# Shaping a nanobody against a Roseococcus RelE/StbE toxin

A tryptophan on a strand, next to helices studded with leucines and acidic residues, is the most distinctive feature of this site. The target is an addiction module toxin of the RelE/StbE family from Roseococcus, and the binder is a nanobody. Every structure and outcome here is computed, and nothing is measured.

Target sequence: MSGELPVHWSPAALRDLDGVLAYLTAQNPLAAERLVEEILDASDSLATLAHRGKPGRVPGTREMLTDRPYVLVYRVEEGQGVRVLRLWHAAIIR

Starting nanobody: EVQLAESGGGLVEPGGSLRLSCAASGRPFYILLPGWGRQAPGKQRELVATISGDQGTFYVDSVKGRFTISRDNAKNTVYLQMNSLKPEDTAVYYCNAIYVDSGNQFRRSWGQGTQVTVSS

Predicted starting complex, target first:
């Protein structure tokens, strides 16, 4: 009920995911499929766990590290839910 | 709901060419990991080719250099150009994809399949 937030992906975040998948697909398409599943699971967890992400490097955002070395960058938008803004590789860090 | 529809199959002589198309209907917001599989009689379905982005391509070894996968995001369509066809390529070809629907949910879909027959 009130404990779950809708989770939406921005076009930029989808392009980030597609870029990561393009790299993996060329080497191992099964790894690309597993990555999608893992990232989607992490994204779905934001419906109840968005508060557990760390304050993000970009003001107003939060960050959640996934099982693979990717970081979901998101914002909690009052009355609208969680918006995933970017997907960053943790090794390419700011 | 998004449906995938294949076209372009048919009967062709060895050495010939066919171009398969896979059109997505139902207005997906975004299509991820579109690709092609095939199933020959008495065999299990196998992956043939997958594309992500414009250049993240994979091909099973038996079709490398002969098949080319591409996509047109404006039309939500994925293509498989098949050249130098061999009798071993005879199969039902299926497209598939993970997509994001208008409700921002991820789903997977397979098409109904299109028959490709390569024989003299």
């Amino acid at each position: 009920m009130s404990g779950e937030l809708p989770v939406h992906w921005s076009p930029a975040a989808l392009r980030d995911l597609d870029g990561v998948l393009a790299y993996l697909t060329a080497q191992n398409p099964l790894a690309a499929e597993r990555l999608v599943e893992e990232i989607l699971d992490a994204s779905d967890s934001l419906a109840t766990l968005a508060h557990r992400g760390k304050p993000g490097r970009v003001p107003g955002t939060r960050e959640m590290l996934t099982d693979r070395p990717y970081v979901l960058v998101y914002r909690v938008e009052e009355g609208q839910g969680v918006r995933v803004l970017r997907l960053w590789h943790a090794a390419i860090i700011r | 709901e998004v449906q995938l529809a294949e076209s372009g199959g048919g009967l062709v002589e060895p050495g010939g060419s066919l171009r398969l198309s896979c059109a997505a209907s139902g207005r997906p917001f975004y299509i991820l990991l579109p690709g092609w599989g095939r199933q020959a009689p008495g065999k299990q379905r196998e992956l043939v080719a997958t594309i992500s982005g414009d250049q993240g391509t994979f091909y099973v070894d038996s079709v490398k250099g002969r098949f080319t996968i591409s996509r047109d995001n404006a039309k939500n369509t994925v293509y498989l150009q098949m050249n130098s066809l061999k009798p071993e390529d005879t199969a039902v070809y299926y497209c598939n994809a993970i997509y994001v629907d208008s409700g921002n949910q991820f789903r997977r879909s397979w098409g109904q399949g299109t028959q490709v027959t390569v024989s003299s």

Numbering runs sequentially along each chain. All mutations are in the binder, and each mutant is built on and compared with the current lead, the best design so far.

## 1. Glutamine 105 to isoleucine, phenylalanine 106 to leucine

Set against the starting design, this CDR3 mutant is predicted to bind better, and it becomes the current lead. Phe106 lies against target Leu14 and Leu40, whereas Leu106 reaches Trp9, Leu17 and Leu40. Ile105 only grazes target Val7.

The pose shifts, and binder Gly103 and Asn104 gain backbone hydrogen bonds to target His8 and Trp9. Pairing with that strand plausibly helps, though neither mutation can take sole credit.

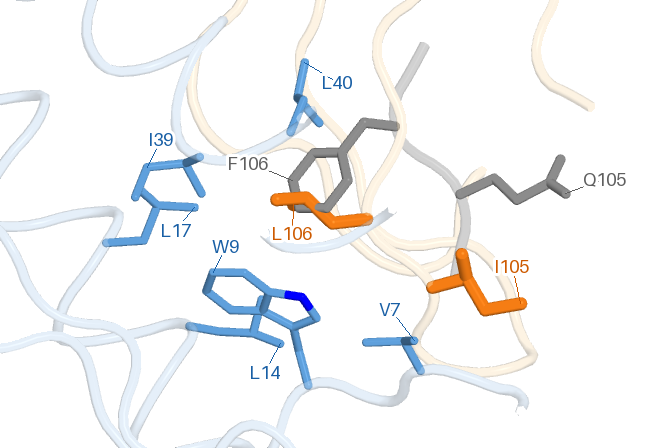
Phenylalanine 106 to leucine and glutamine 105 to isoleucine near target Val7, Trp9 and Leu40, with old side chains gray, new ones orange and target residues blue. These views use one predicted model apiece and draw its polar contacts as dashes; the description keeps to bonds found in a majority of the models.

## 2. Tyrosine 30 to lysine, isoleucine 98 to glycine

The computed effect on binding is unfavorable. In the lead, CDR1's Tyr30 merely brushes target Asp18, while CDR3's Ile98 rests on Val36. Removing that hydrophobic side chain could be costly, but the mutant yields no reliable pose to check.

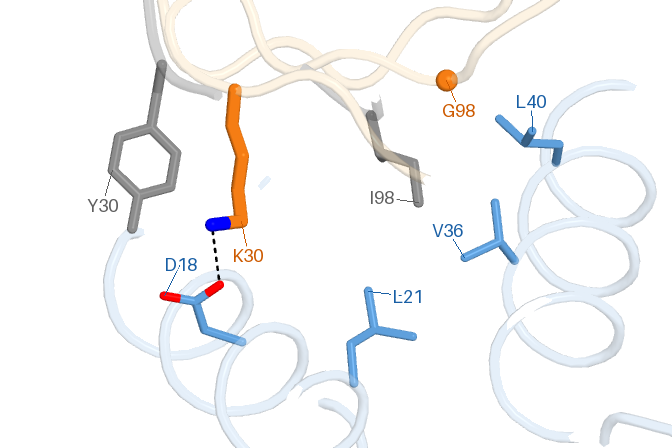
Tyrosine 30 to lysine and isoleucine 98 to glycine, with target Asp18 and Val36.

## 3. Leucine 33 to methionine, glycine 56 to valine

Our model suggests that this pair enhances recognition, so both are kept. In CDR1, Met33 retains leucine's contact with target Leu21 and adds Ala22, perhaps through its longer, flexible chain. CDR2 position 56 has no lasting contact either way, and framework Leu47 leaves target Pro29.

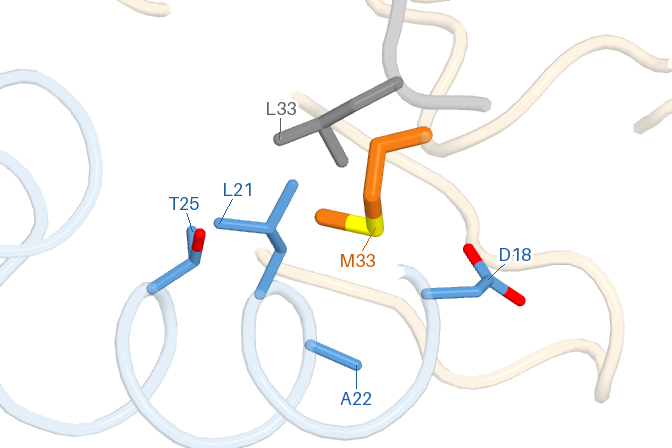
Leucine 33 to methionine beside target Leu21 and Ala22.

## 4. Serine 52 to threonine, leucine 106 to valine

This mutant is expected to lose a great deal of affinity. CDR2's Ser52 skims target Asp18 and Ala22, and threonine settles on Thr25. Val106 keeps target Trp9 and Leu40 but loses Leu17, suggesting it is too short for this hydrophobic patch. Binder Leu32, Met33 and Phe58 also shed contacts.

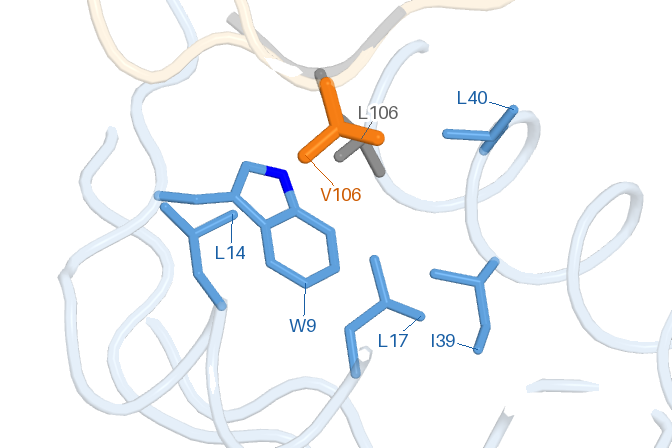
Leucine 106 to valine among target Trp9, Leu17 and Leu40.

## 5. Isoleucine 105 to leucine, arginine 107 to threonine

For this CDR3 pair, predicted binding is lower. The original residues only graze target Val7 and Leu40, respectively, and neither replacement holds a contact. The backbone bonds to target His8 and Trp9 also vanish, so the cost may lie in a disturbed loop.

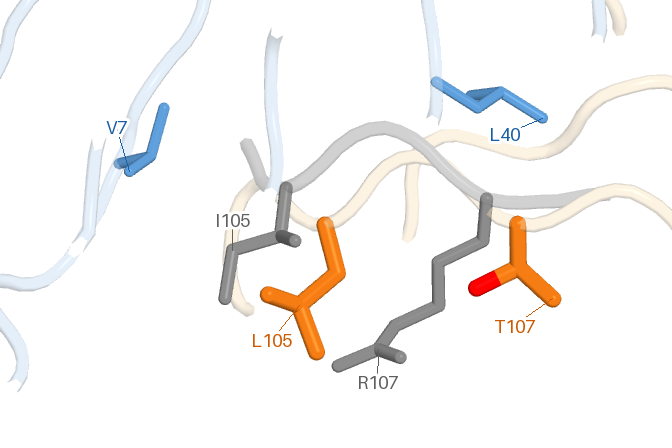
Isoleucine 105 to leucine and arginine 107 to threonine, with target Val7 and Leu40.

## 6. Leucine 32 to glutamate, glycine 103 to glutamine

Judged against the current lead, the modelled hold is looser. CDR1's Leu32 covers target Leu14, Leu17 and Asp18. Glutamate gives up the leucines and puts negative charge beside Asp18, which is the likely problem, since Gln103 preserves the backbone bond to target His8.

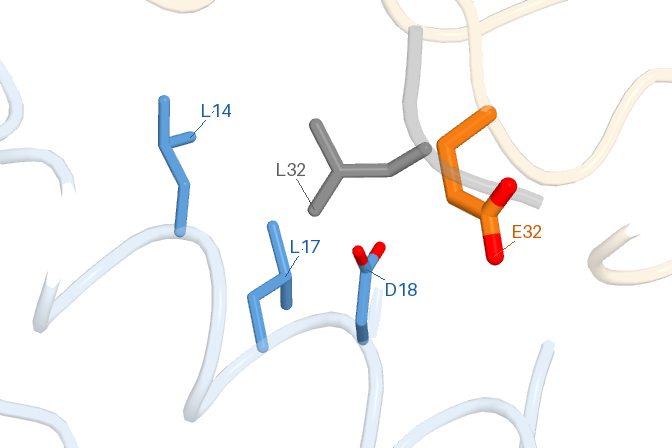
Leucine 32 to glutamate near target Leu14, Leu17 and Asp18.

## 7. Tyrosine 30 to arginine, serine 52 to valine, phenylalanine 58 to glycine

Predicted binding is superior to the current lead's, and all three carry forward. Val52 turns serine's glancing contacts into packing against target Leu21, Ala22 and Thr25. Arg30 loosens tyrosine's contact with target Leu14, and CDR2's Gly58 largely abandons Thr25, Ala26 and Pro29.

Elsewhere, binder Leu47 gains target Pro29 and Leu30, Met33 gains target Val36, and binder Leu32 loses its packing. Removing the bulky ring may let neighboring side chains settle against the helices.

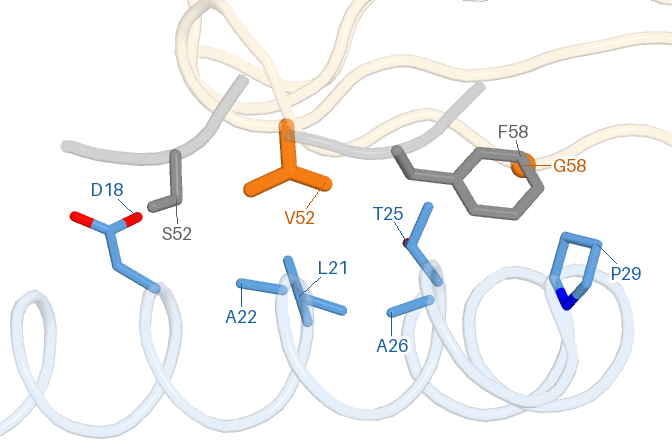
Serine 52 to valine and phenylalanine 58 to glycine along target Leu21, Ala22, Thr25 and Pro29.

## 8. Glycine 103 to asparagine, arginine 108 to isoleucine

The predicted effect is neutral, and the lead stands. Asn103 keeps the backbone bond to target His8. Ile108, in CDR3, still meets target Leu40 but forfeits arginine's salt bridge to Glu33, which therefore seems dispensable in this pose.

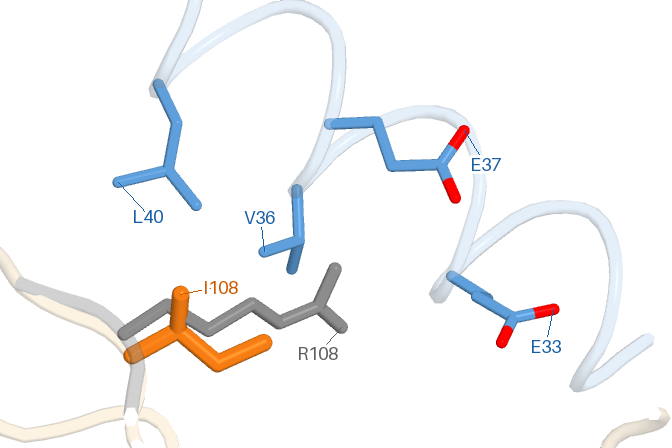
Arginine 108 to isoleucine near target Glu33 and Leu40.

## 9. Glycine 103 to asparagine, isoleucine 105 to asparagine, arginine 108 to glycine

Our model suggests essentially unchanged recognition, so none is kept. The backbone bond to target His8 survives, and Asn105 packs against Val7 where isoleucine only skimmed the strand. Gly108 loses the salt bridge and most contact with target Leu40. Position 105 apparently need not be hydrophobic here.

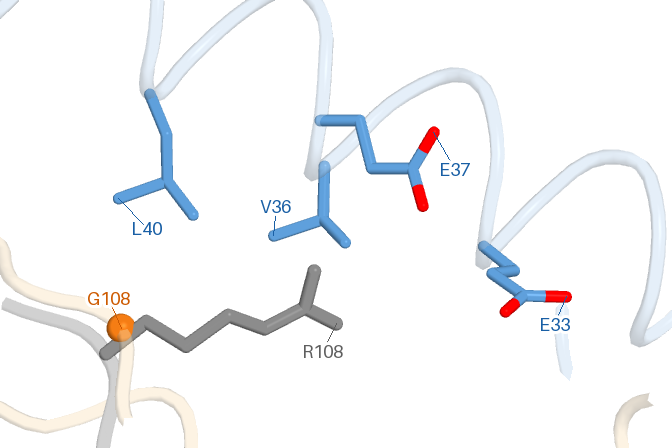
Arginine 108 to glycine, with target Glu33 and Leu40.

## 10. Threonine 57 to alanine, valine 100 to isoleucine

This mutant is expected to gain affinity and becomes the current lead. In CDR2, Thr57 brushes target Thr25 and Ala26, while the smaller alanine nestles against Pro29 and Glu33. CDR3's Ile100 keeps valine's contact with target Leu14.

The pose shifts again. Binder Arg30 forms a salt bridge with target Asp18, Met33 trades target Leu21 for Glu33 and Glu37, and binder Leu47 loses its packing. The gain may come from this overall reseating.

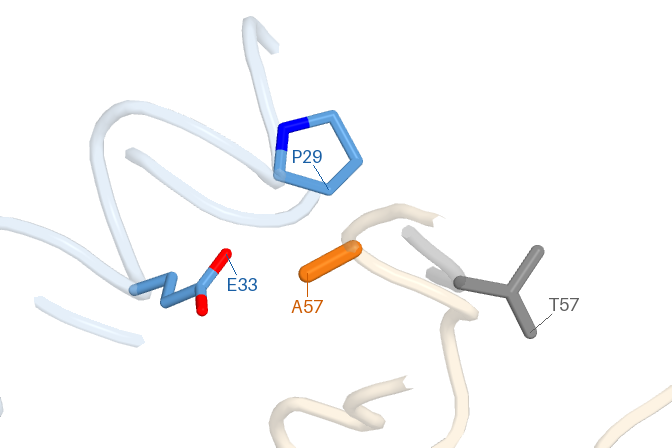
Threonine 57 to alanine by target Pro29 and Glu33, with the old binder laid onto the new pose.

## 11. Proline 28 to phenylalanine, arginine 108 to lysine

For this pair, computed binding is lower. CDR1 position 28 makes no persistent contact either way. Arg108 now bridges to target Glu37, and lysine loses that link while retaining Leu40. Binder Asn104 also loses some contact with target Trp9. Since arginine was replaceable earlier, either the new pose needs it more or losing proline's rigidity hurts.

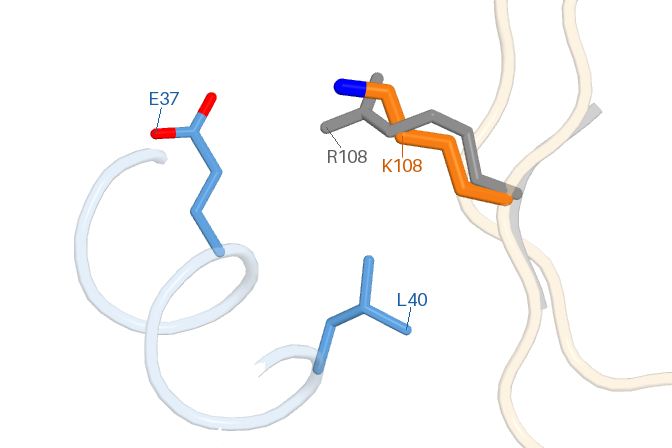
Arginine 108 to lysine beside target Glu37 and Leu40.

## 12. Threonine 50 to glutamate, valine 52 to leucine, leucine 106 to phenylalanine

Against the current lead, the predicted grip is looser. CDR2's Thr50 hydrogen-bonds to target Glu33, and glutamate replaces that bond with likely repulsion from Glu33 and Glu37. Leu52 keeps target Ala32 but swaps Glu33 for Val36. Phe106 keeps target Ile39 and exchanges Leu40 for Trp9 and Leu17. Charge is the clearest suspect, though it is not tested alone.

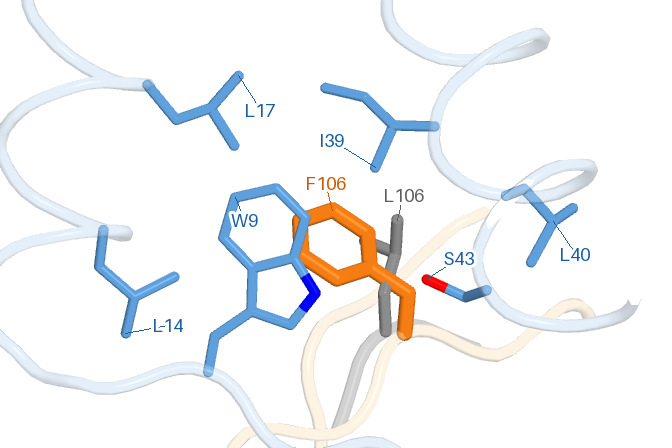
Leucine 106 to phenylalanine among target Trp9, Leu17, Ile39 and Leu40.

## 13. Valine 52 to isoleucine, arginine 108 to histidine

Modelled binding is far inferior to the current lead's. The pose shifts, taking position 52 from target Ala32 and Glu33 to Leu21 and Thr25. His108 keeps target Leu40 but loses the Glu37 salt bridge, and binder Thr50 loses its bond to target Glu33. The larger isoleucine may not fit valine's seat.

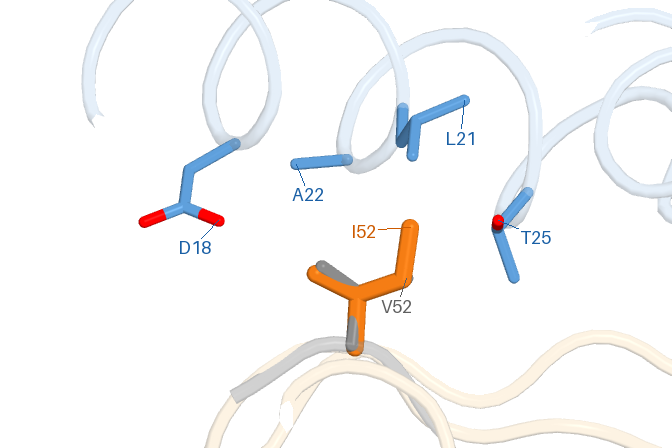
Valine 52 to isoleucine near target Leu21 and Thr25, with the old binder laid onto the new pose.

## 14. Asparagine 104 to phenylalanine, isoleucine 105 to aspartate

The predicted effect is unfavorable. Phe104 keeps the backbone pairing with target Trp9 and the Leu14 contact, but its ring cannot reproduce asparagine's side-chain hydrogen bond to the Trp9 backbone. Asp105 only grazes target Val7 and His8, where isoleucine packs against His8. Either loss could matter.

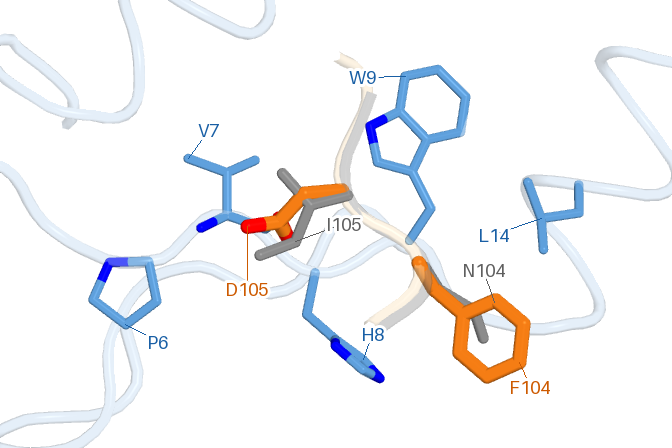
Asparagine 104 to phenylalanine and isoleucine 105 to aspartate along target Val7, His8, Trp9 and Leu14.

## 15. Valine 52 to lysine, leucine 106 to arginine

Our model suggests that this pair severely hinders recognition, and it gives no trustworthy pose. Val52 fits against target Ala32 and Glu33, and Leu106 against Ile39 and Leu40. Long, charged side chains are probably hard to bury in these places, even with acids nearby.

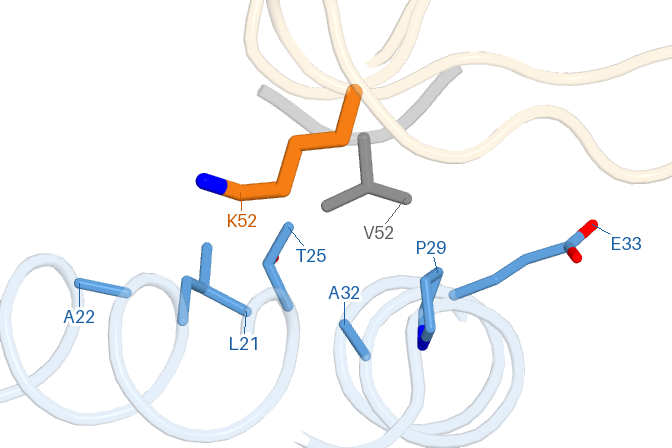
Valine 52 to lysine near target Ala32 and Glu33, with the mutant laid onto the earlier design's pose.

## 16. Methionine 33 to threonine, glutamine 55 to proline

This mutant is expected to lose affinity. Met33 spans target Glu33, Val36 and Glu37, whereas the short threonine just brushes Leu21. In CDR2, proline loses glutamine's packing on target Thr25 and Pro29. The pose shifts, breaking binder Arg30's salt bridge and Thr50's hydrogen bond, so the original side chains may help hold the orientation.

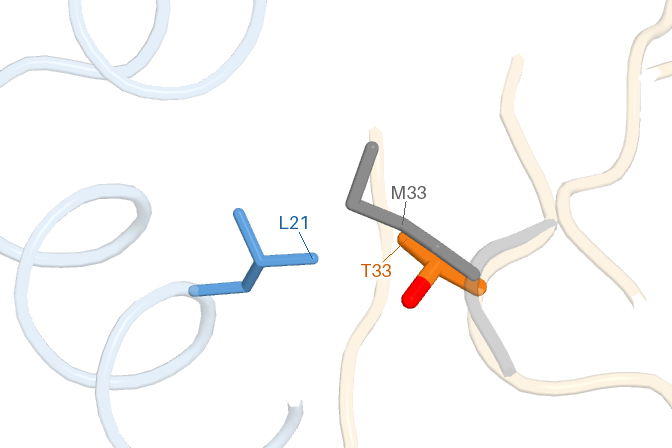
Methionine 33 to threonine near target Leu21, with the old binder laid onto the new pose.

## What this target wants

The best design is mutant 10, which carries the mutations of mutants 1, 3, 7 and 10. It is predicted to bind far better than the start, with a confidently modelled interface.

Final nanobody: EVQLAESGGGLVEPGGSLRLSCAASGRPFRILMPGWGRQAPGKQRELVATIVGDQVAGYVDSVKGRFTISRDNAKNTVYLQMNSLKPEDTAVYYCNAIYIDSGNILRRSWGQGTQVTVSS

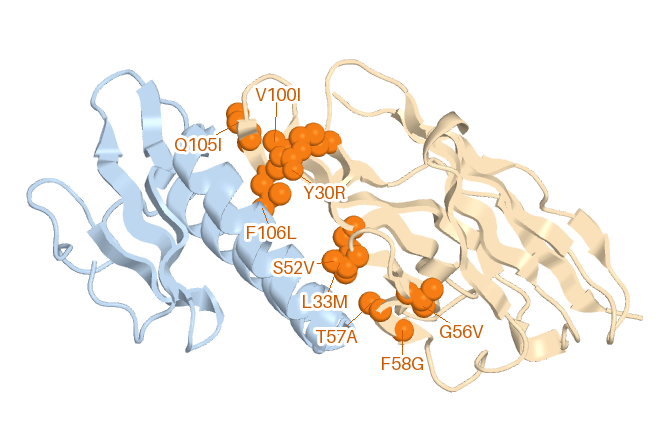
The whole final complex, with the target pale blue, the binder pale orange and side chains that differ from the start as orange spheres.

The predictions favor a CDR3 whose backbone at 103 and 104 pairs with target His8 and Trp9, with asparagine at 104 adding a side-chain bond. Around it they favor aliphatic residues: Ile98 on target Val36 and Leu40, Ile100 on Leu14, Ile105 on His8, and Leu106 on Ile39 and Leu40.

Along the helices, they favor compact Val52 and Ala57, with the longer Met33 and Gln55 lying across the surface. The target's acids are met by binder Arg30 at Asp18, Thr50 at Glu33 and Arg108 at Glu37, although Arg108 is replaceable in an earlier pose.

They disfavor acidic residues at binder positions 32 and 50, larger or charged residues in place of Val52, departures from leucine at 106, and mutations that disturb the strand pairing. Because every mutant combines mutations, these individual preferences remain inferences.